# Substitutions in an 88-Residue Minibinder Against an Unannotated Actinomycete Protein

The target is an unannotated protein from Actinomycetes, and the sequence shown may be one domain of it.

Target sequence: MAHHEVDIKNWRGNIGRAGFHPDERAYLDELIDQLGWVDLGRSLAGEGPGPYTWWSYRGQAFDNDAGWRIDYQIATPELADLARSATVHRSPSYGERWSDHAPLSVEFDLQ

Starting binder sequence: HDRRALRDMISALRELHRLGPLILISVTFSPRGGRVRLSMRITVIDADSGRIIDRFEGSVFLGVSDEAEDAFFSALESRLRRVIRRLQ

Predicted complex (target, then binder):
Amino acid sequence: MAHHEVDIKNWRGNIGRAGFHPDERAYLDELIDQLGWVDLGRSLAGEGPGPYTWWSYRGQAFDNDAGWRIDYQIATPELADLARSATVHRSPSYGERWSDHAPLSVEFDLQ
Amino acid sequence: HDRRALRDMISALRELHRLGPLILISVTFSPRGGRVRLSMRITVIDADSGRIIDRFEGSVFLGVSDEAEDAFFSALESRLRRVIRRLQ
Repeated sequence: MAHHEVDIKNWRGNIGRAGFHPDERAYLDELIDQLGWVDLGRSLAGEGPGPYTWWSYRGQAFDNDAGWRIDYQIATPELADLARSATVHRSPSYGERWSDHAPLSVEFDLQ
Repeated sequence: HDRRALRDMISALRELHRLGPLILISVTFSPRGGRVRLSMRITVIDADSGRIIDRFEGSVFLGVSDEAEDAFFSALESRLRRVIRRLQ
């Protein structure tokens, strides 16, 4: 579920669709708000659009970067302090895609 | 639909966190036609060694069955409670 408007490129046109439905958004809202832990994808990427982790196979969504941020890594504050980077592994082209999702990886400085 | 099972899982996560381990929750929403599949993986890491103490996951389609959603969160809670007992 895309959490916020910046997590989905055309958010107004997608209100009520699967993956952006208010009831689905409520699950993520409750998890994040009640825990108060760190959304690493947002924290390391800042407040701008994306970083998108999913593009529909339909149309030109991938090529036009009409994506959604719907893959999350949520960490306890102590773990988040050890995070060095978060990377979405976007395929170089549509034809090289293994999945409609791009992996989100986070590197940590663990002992 | 009341999200008690989700809140109970969240409570278990908070209890586990107070015991000291580092916790990572990987959440994926996968649109599938007119529905979305929610997948969660919970990784529990020993803060001193950096080794994984436990890792488990599950998935459920949202908006299909309230009972299935509750069972999904309850199963995750149960596994978290077992980890808590191991660390106490």

Every structure, contact and outcome described here is a model's prediction; none has been measured in an experiment.

## G63->Y

The first mutant replaces G63, in a binder loop, with tyrosine, and it scores level with the starting design, which remains the running best. G63 has no side chain and makes no steady contact with the target. In the model, Y63 packs on the target's D23, E24 and Y27, and its side chain hydrogen-bonds to the backbone of D23 and E24. Nearby, the binder's L62 loses its packing on E24. That loss may offset part of the gain, though the contacts alone do not settle why the result is flat.

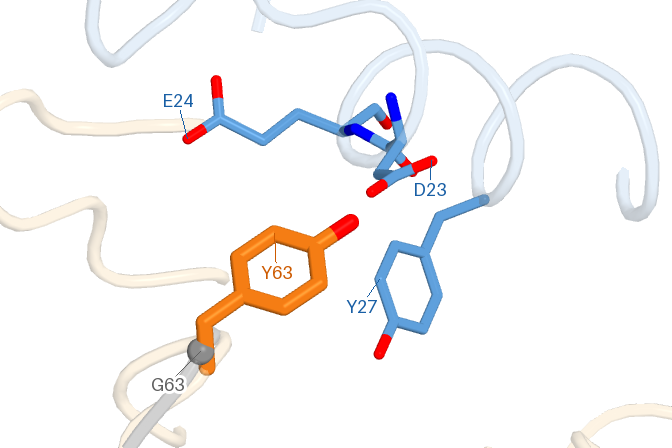
Close-up of G63->Y near target residues D23, E24 and Y27, with the old side chain in gray, the new one in orange and the target in blue. The close-ups each come from a single predicted structure, whose polar contacts are dashed; only those that persist from model to model count as bonds in the text.

## L6->F

This mutant exchanges L6, on the binder's first helix, for phenylalanine, and the calculation places it about even with the running best, so L6 stays. L6 packs on the target's Y27 and E30. F6 keeps both contacts and adds L31, as a larger side chain plausibly can. The neighboring R3 changes too: it gives up its salt bridge with E30 and hydrogen-bonds instead to the backbone of D23. Gains and losses appear roughly balanced.

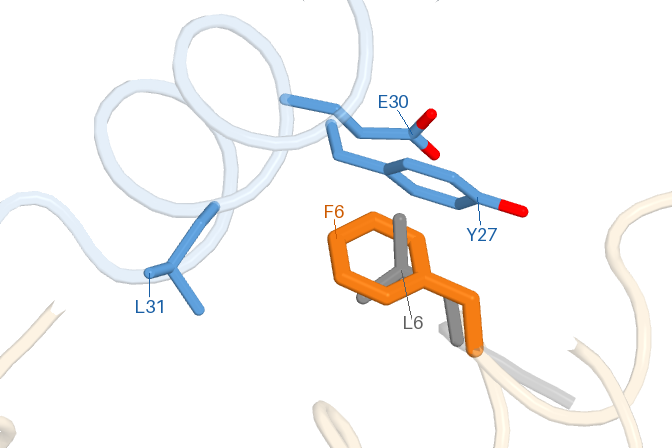
Close-up of L6->F near target residues Y27, E30 and L31.

## H1->L

Here H1, in the loop that begins the binder chain, becomes leucine. The substitution is predicted to be harmless, with no real change in score, and it is not carried forward. H1 only grazes the target's Y27, and L1 has no steady contact at all. With so little interaction to lose, a flat result is unsurprising.

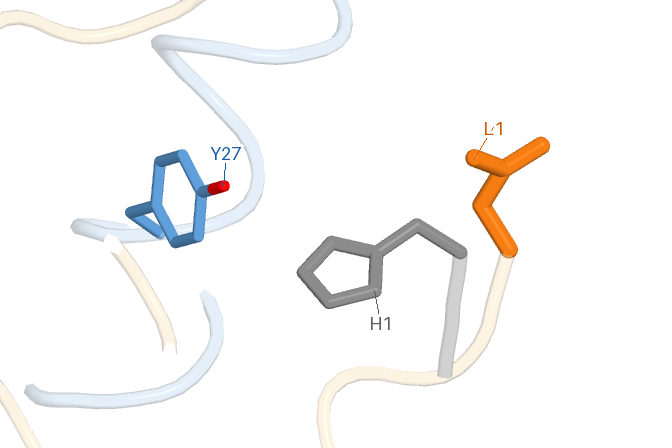
Close-up of H1->L near target residue Y27.

## L22->I with V36->P

Two substitutions arrive together: L22, on the first strand, becomes isoleucine, and V36, in a loop, becomes proline. The pair is favored by the calculation and forms the new running best, so I22 and P36 are both carried forward.

I22 packs on the target's E78 and L79 just as L22 does. At position 36 the contact moves, from E24 with valine to A18 with proline. The binder's F29 also shifts, gaining packing on A18, G19 and I70 while losing Y72. Elsewhere L24 loses F108 and I45 loses L79. The fuller nonpolar packing around F29 may contribute, but the two substitutions were never separated, so neither can be credited alone.

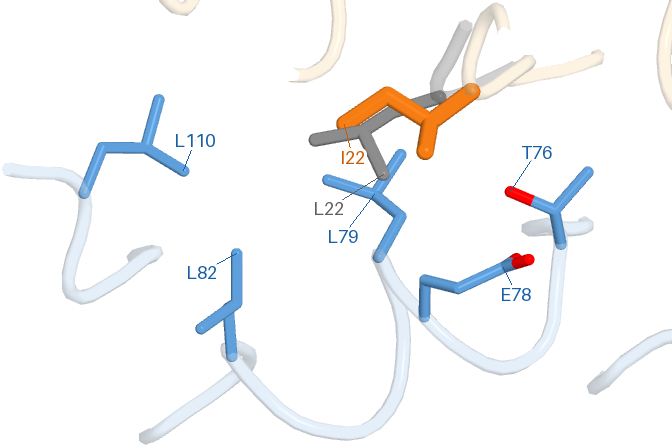
Close-up of L22->I near target residues T76, E78, L79, L82 and L110.

## G34->D

In this mutant the loop residue G34 becomes aspartate, and the score stays about where it was; the running best keeps G34. Neither residue makes steady contact with the target, and no other contact changes. The position seems to lie outside the working interface, at least for these two residues.

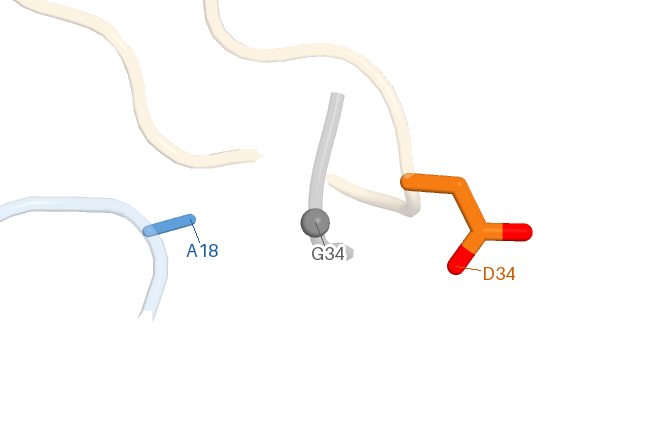
Close-up of G34->D near target residue A18.

## L6->F, with I22 and P36 in place

Phenylalanine is placed at position 6 again, now on the design carrying I22 and P36. This mutant scores above the running best and replaces it, so F6 is carried forward.

The local changes resemble those seen on the starting design. F6 retains Y27 and E30 and reaches L31, while R3 trades its salt bridge with E30 for a hydrogen bond to the backbone of D23. The binder's E69 also loses packing on Y27. A broad aromatic side chain plausibly suits this partly nonpolar patch, but the contacts do not explain why the same substitution helps here and was neutral before.

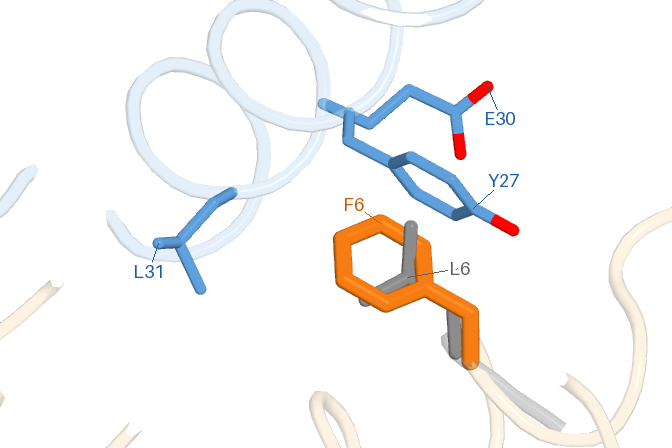
Close-up of L6->F near target residues Y27, E30 and L31, in the design carrying I22 and P36.

## P31->Y

This mutant turns P31, in the loop after the first strand, into tyrosine. It is disfavored by the calculation, and P31 is retained. Proline packs on the target's W54, W68 and I70; tyrosine keeps only I70. Around it, F29 loses G19 but regains Y72, P36 loses A18, and L38 loses M1, while I10 gains packing on E30. The likeliest reason is the lost contact with two tryptophans, whose large nonpolar surfaces the compact proline covers better in this model.

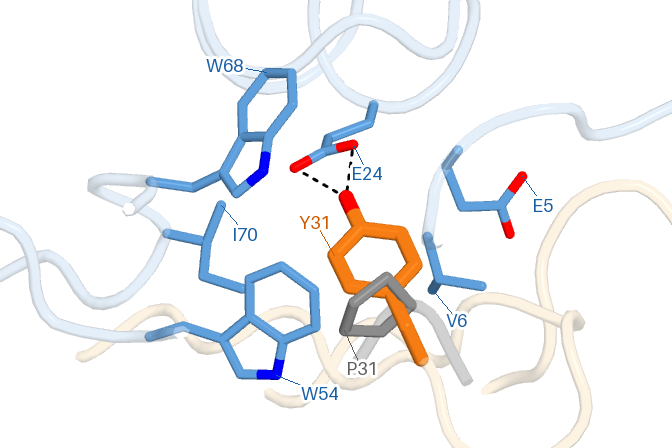
Close-up of P31->Y near target residues E5, V6, E24, W54, W68 and I70.

## E69->K

Here E69, on the binder's second helix, is replaced by lysine, reversing its charge. The mutant is expected to bind about as well as the running best, which is left unchanged. E69 hydrogen-bonds to the target's Y27, whereas K69 only brushes against that residue. F29 also loses its packing on E24. The even score suggests that the hydrogen bond contributes little to the prediction.

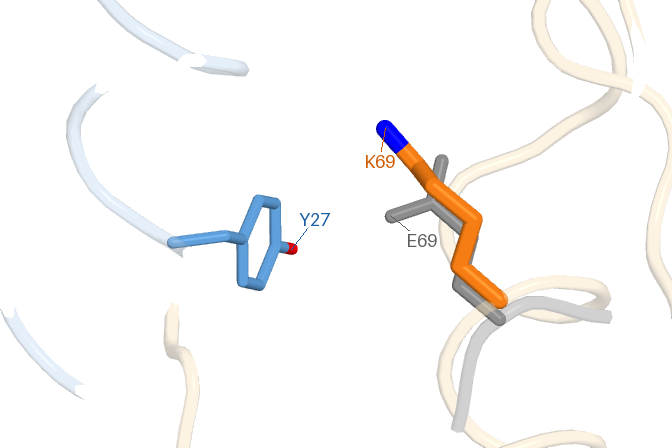
Close-up of E69->K near target residue Y27.

## L62->I

The loop residue L62 becomes isoleucine in this mutant, a substitution computed to be neutral and not carried forward. Leucine lightly touches the target's M1, E24 and Y27; isoleucine touches only E24 and Y27, just as lightly. I10 also loses packing on Q34. The two side chains are equal in size and similarly nonpolar, which fits the small effect.

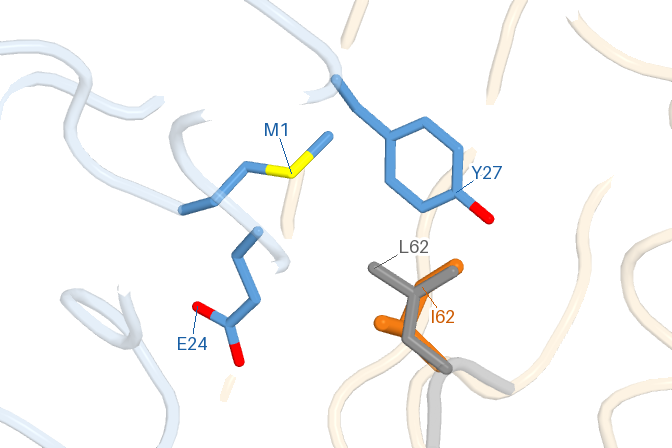
Close-up of L62->I near target residues M1, E24 and Y27.

## F29->M

F29, on the first strand, is exchanged for methionine. The mutant scores below the running best, and F29 stays. Phenylalanine packs on the target's M1, A18, G19, E24 and I70. Methionine holds only M1 and G19, although the backbone hydrogen bond with I70 survives. P36 gains packing on E24 and I10 gains E30, while P31 loses W68. Methionine is nonpolar too, so the probable deficit is the broad aromatic surface that reaches A18 and I70.

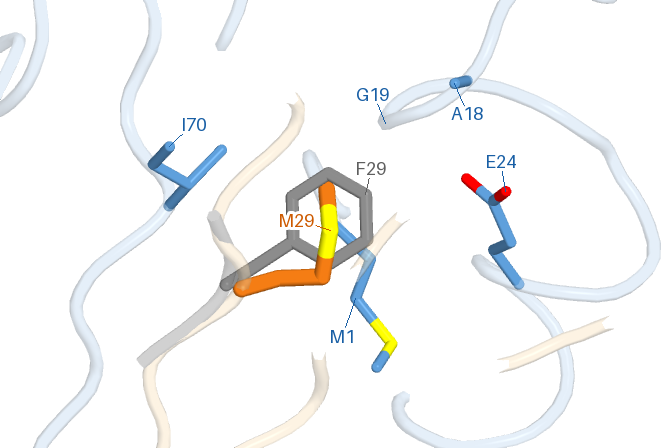
Close-up of F29->M near target residues M1, A18, G19, E24 and I70.

## E69->N

Position 69 is tested again, this time with asparagine, which is polar but uncharged. The result is another near tie, and E69 remains in the running best. The hydrogen bond to Y27 disappears, leaving only a glancing contact. Lysine gave the same picture, so neither the negative charge nor this hydrogen bond appears important to the score.

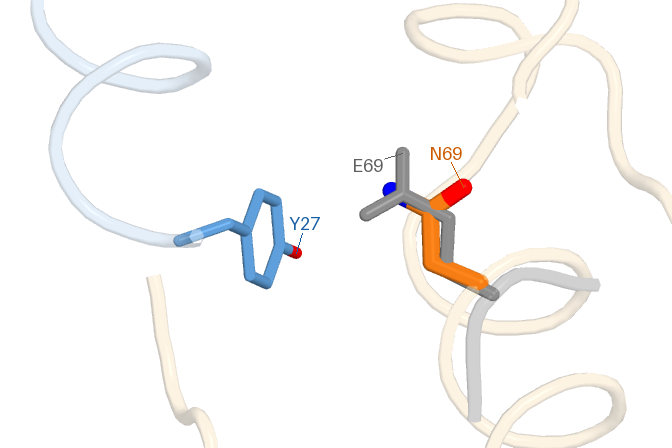
Close-up of E69->N near target residue Y27.

## S26->G with F29->K

Two residues of the first strand change together: S26 becomes glycine and F29 becomes lysine. This mutant is expected to be a much weaker binder than the running best, and neither substitution is kept.

G26 has no side chain with which to keep the hydrogen bond that S26 makes to the target's Q73. K29 forms a salt bridge with E24 and still packs on M1, G19 and E24, but it loses A18 and I70, the same two contacts that F29->M loses. One charge pair probably does not repay the lost aromatic packing. How much of the large drop belongs to S26->G cannot be told from this pair.

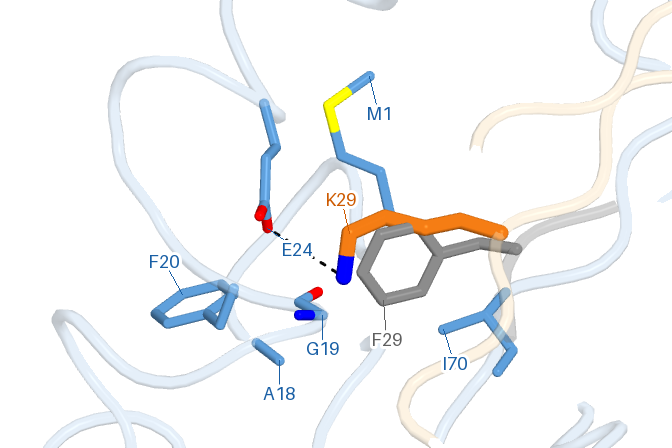
Close-up of F29->K near target residues M1, A18, G19, F20, E24 and I70.

## L24->I

L24, on the first strand, becomes isoleucine here, and the calculation sees no meaningful difference; leucine is retained. L24 packs on the target's Q73, A75 and L79, and I24 keeps the last two. Since the exchange preserves both size and nonpolar character, losing the contact with Q73 seems to cost little.

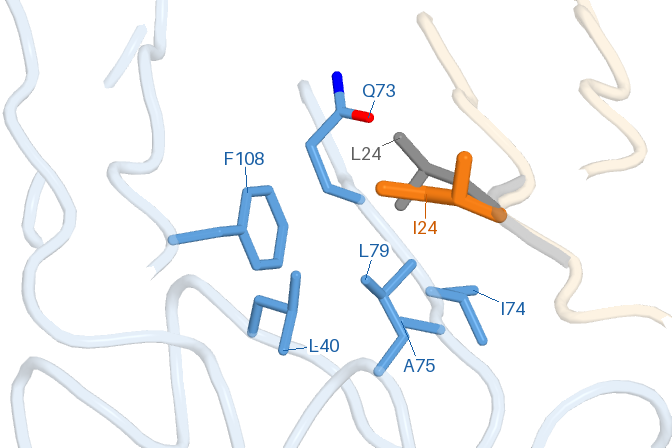
Close-up of L24->I near target residues L40, Q73, I74, A75, L79 and F108.

## G63->Y, with F6, I22 and P36 in place

Tyrosine returns to position 63, now alongside F6, I22 and P36. The substitution is predicted to be helpful, and the mutant becomes the running best with Y63 carried forward.

G63 again offers no steady contact. Y63 packs on the target's H21 and E24 and hydrogen-bonds to E24, a different arrangement from the one modeled on the starting design. M40 gains packing on L31 and I10 gains E30, while F6 loses L31 and I10 loses Q34. Tyrosine can combine aromatic packing with a polar interaction, which may suit this mixed surface. The changed arrangement may also be why the outcome differs from the earlier tie.

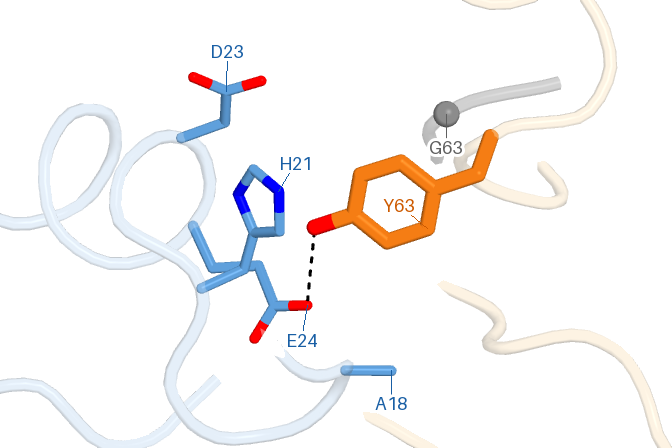
Close-up of G63->Y near target residues A18, H21, D23 and E24, in the design carrying F6, I22 and P36.

## R3->E with Y63->L

This mutant pairs R3->E, in the loop before the first helix, with Y63->L. Together they are computed to be unfavorable, and the running best keeps R3 and Y63. R3 packs on the target's Y27, but E3 makes no steady contact. L63 still packs on H21 and now on A18, yet it loses E24 and the hydrogen bond there, although L62 gains packing on E24. A negative charge near the acidic E30 and the loss of tyrosine's polar group could each contribute; the pair does not separate them.

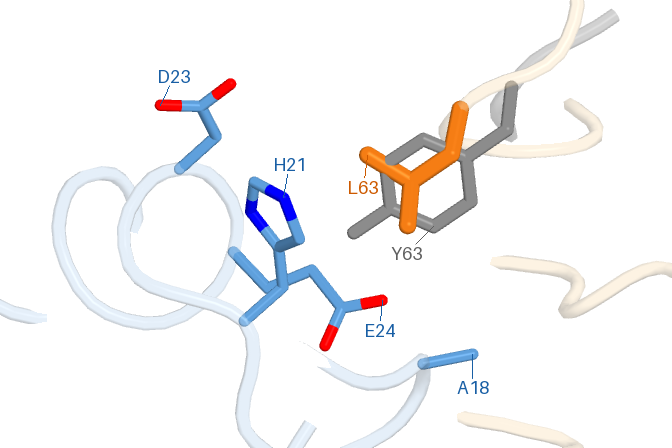
Close-up of Y63->L near target residues A18, H21, D23 and E24.

## H17->A

H17, on the first helix, is cut back to alanine, and the mutant scores about level with the running best, which keeps H17. Histidine packs on the target's W37, T76 and E78 and hydrogen-bonds to E78. Alanine retains only W37. R3 gains a hydrogen bond to Y27, which might compensate in part, but the contacts do not fully account for so small an effect.

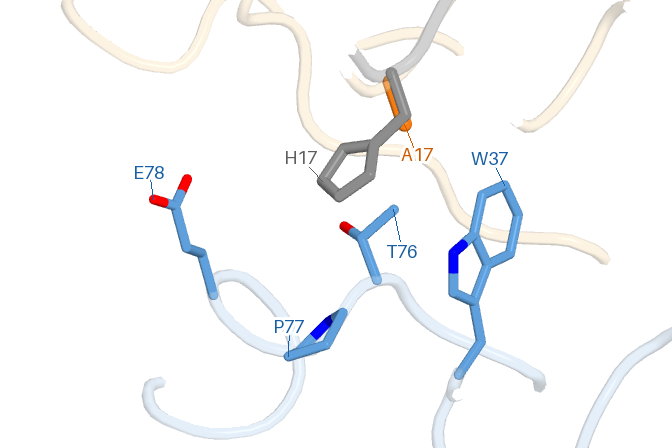
Close-up of H17->A near target residues W37, T76, P77 and E78.

## H17->D with R32->K

The last mutant combines H17->D on the first helix with R32->K in the loop after the first strand. The pair is predicted to be harmless, ranking beside the running best without replacing it. D17 keeps W37 but loses T76 and E78, much as alanine does. R32 packs on the target's Y57 and forms a salt bridge with D100; K32 has no steady contact, despite its positive charge. These losses would suggest a penalty, and the contacts do not explain its absence.

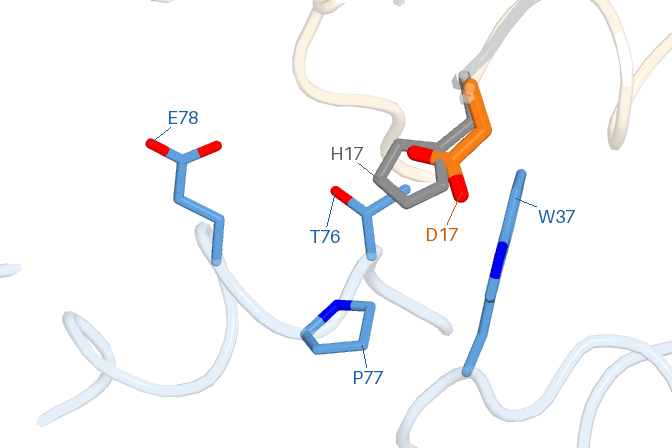
Close-up of H17->D near target residues W37, T76, P77 and E78.

## The final design

The overall best is the design carrying L6->F, L22->I, V36->P and G63->Y. It is predicted to be far better than the starting design, and its interface is modeled with confidence.

Final binder sequence: HDRRAFRDMISALRELHRLGPIILISVTFSPRGGRPRLSMRITVIDADSGRIIDRFEGSVFLYVSDEAEDAFFSALESRLRRVIRRLQ

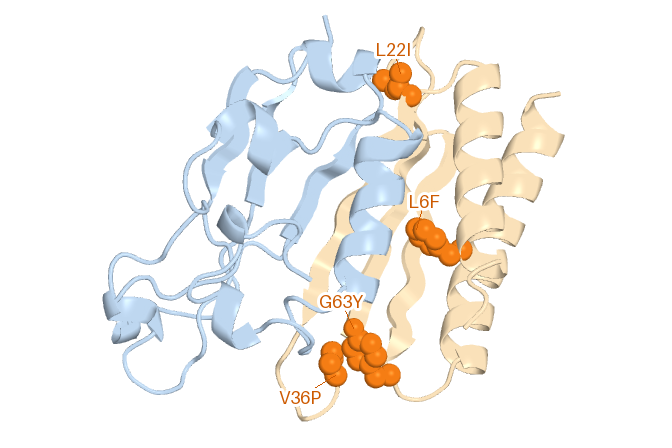
The whole final complex, with the target in pale blue, the binder in pale orange and the side chains that differ from the start as orange spheres.

## What this target wants from a binder

The predictions favor a nonpolar core with selected polar contacts around it. Position 29 gives the clearest lesson: it wants phenylalanine against the target's M1, A18, G19, E24 and I70. Methionine is disfavored, and lysine fares far worse in a pair with S26->G, even with a salt bridge to E24. At position 31, compact proline beside W54, W68 and I70 is preferred to tyrosine.

Aromatic residues also serve at positions 6 and 63, beside Y27 and E30 and beside H21 and E24 respectively. Both gains depend on the surrounding design, since each substitution is neutral on the starting one. I22 and P36 are favored as a pair, with their separate shares unknown. Position 24 accepts leucine or isoleucine against A75 and L79.

Polar contacts deserve individual testing. Those of E69 with Y27 and H17 with E78 appear dispensable, and the salt bridge from R32 to D100 is lost without penalty in a paired mutant. What the predictions advise against is giving up broad nonpolar packing for a single charge and, more tentatively, placing a negative charge at position 3, near the acidic E30.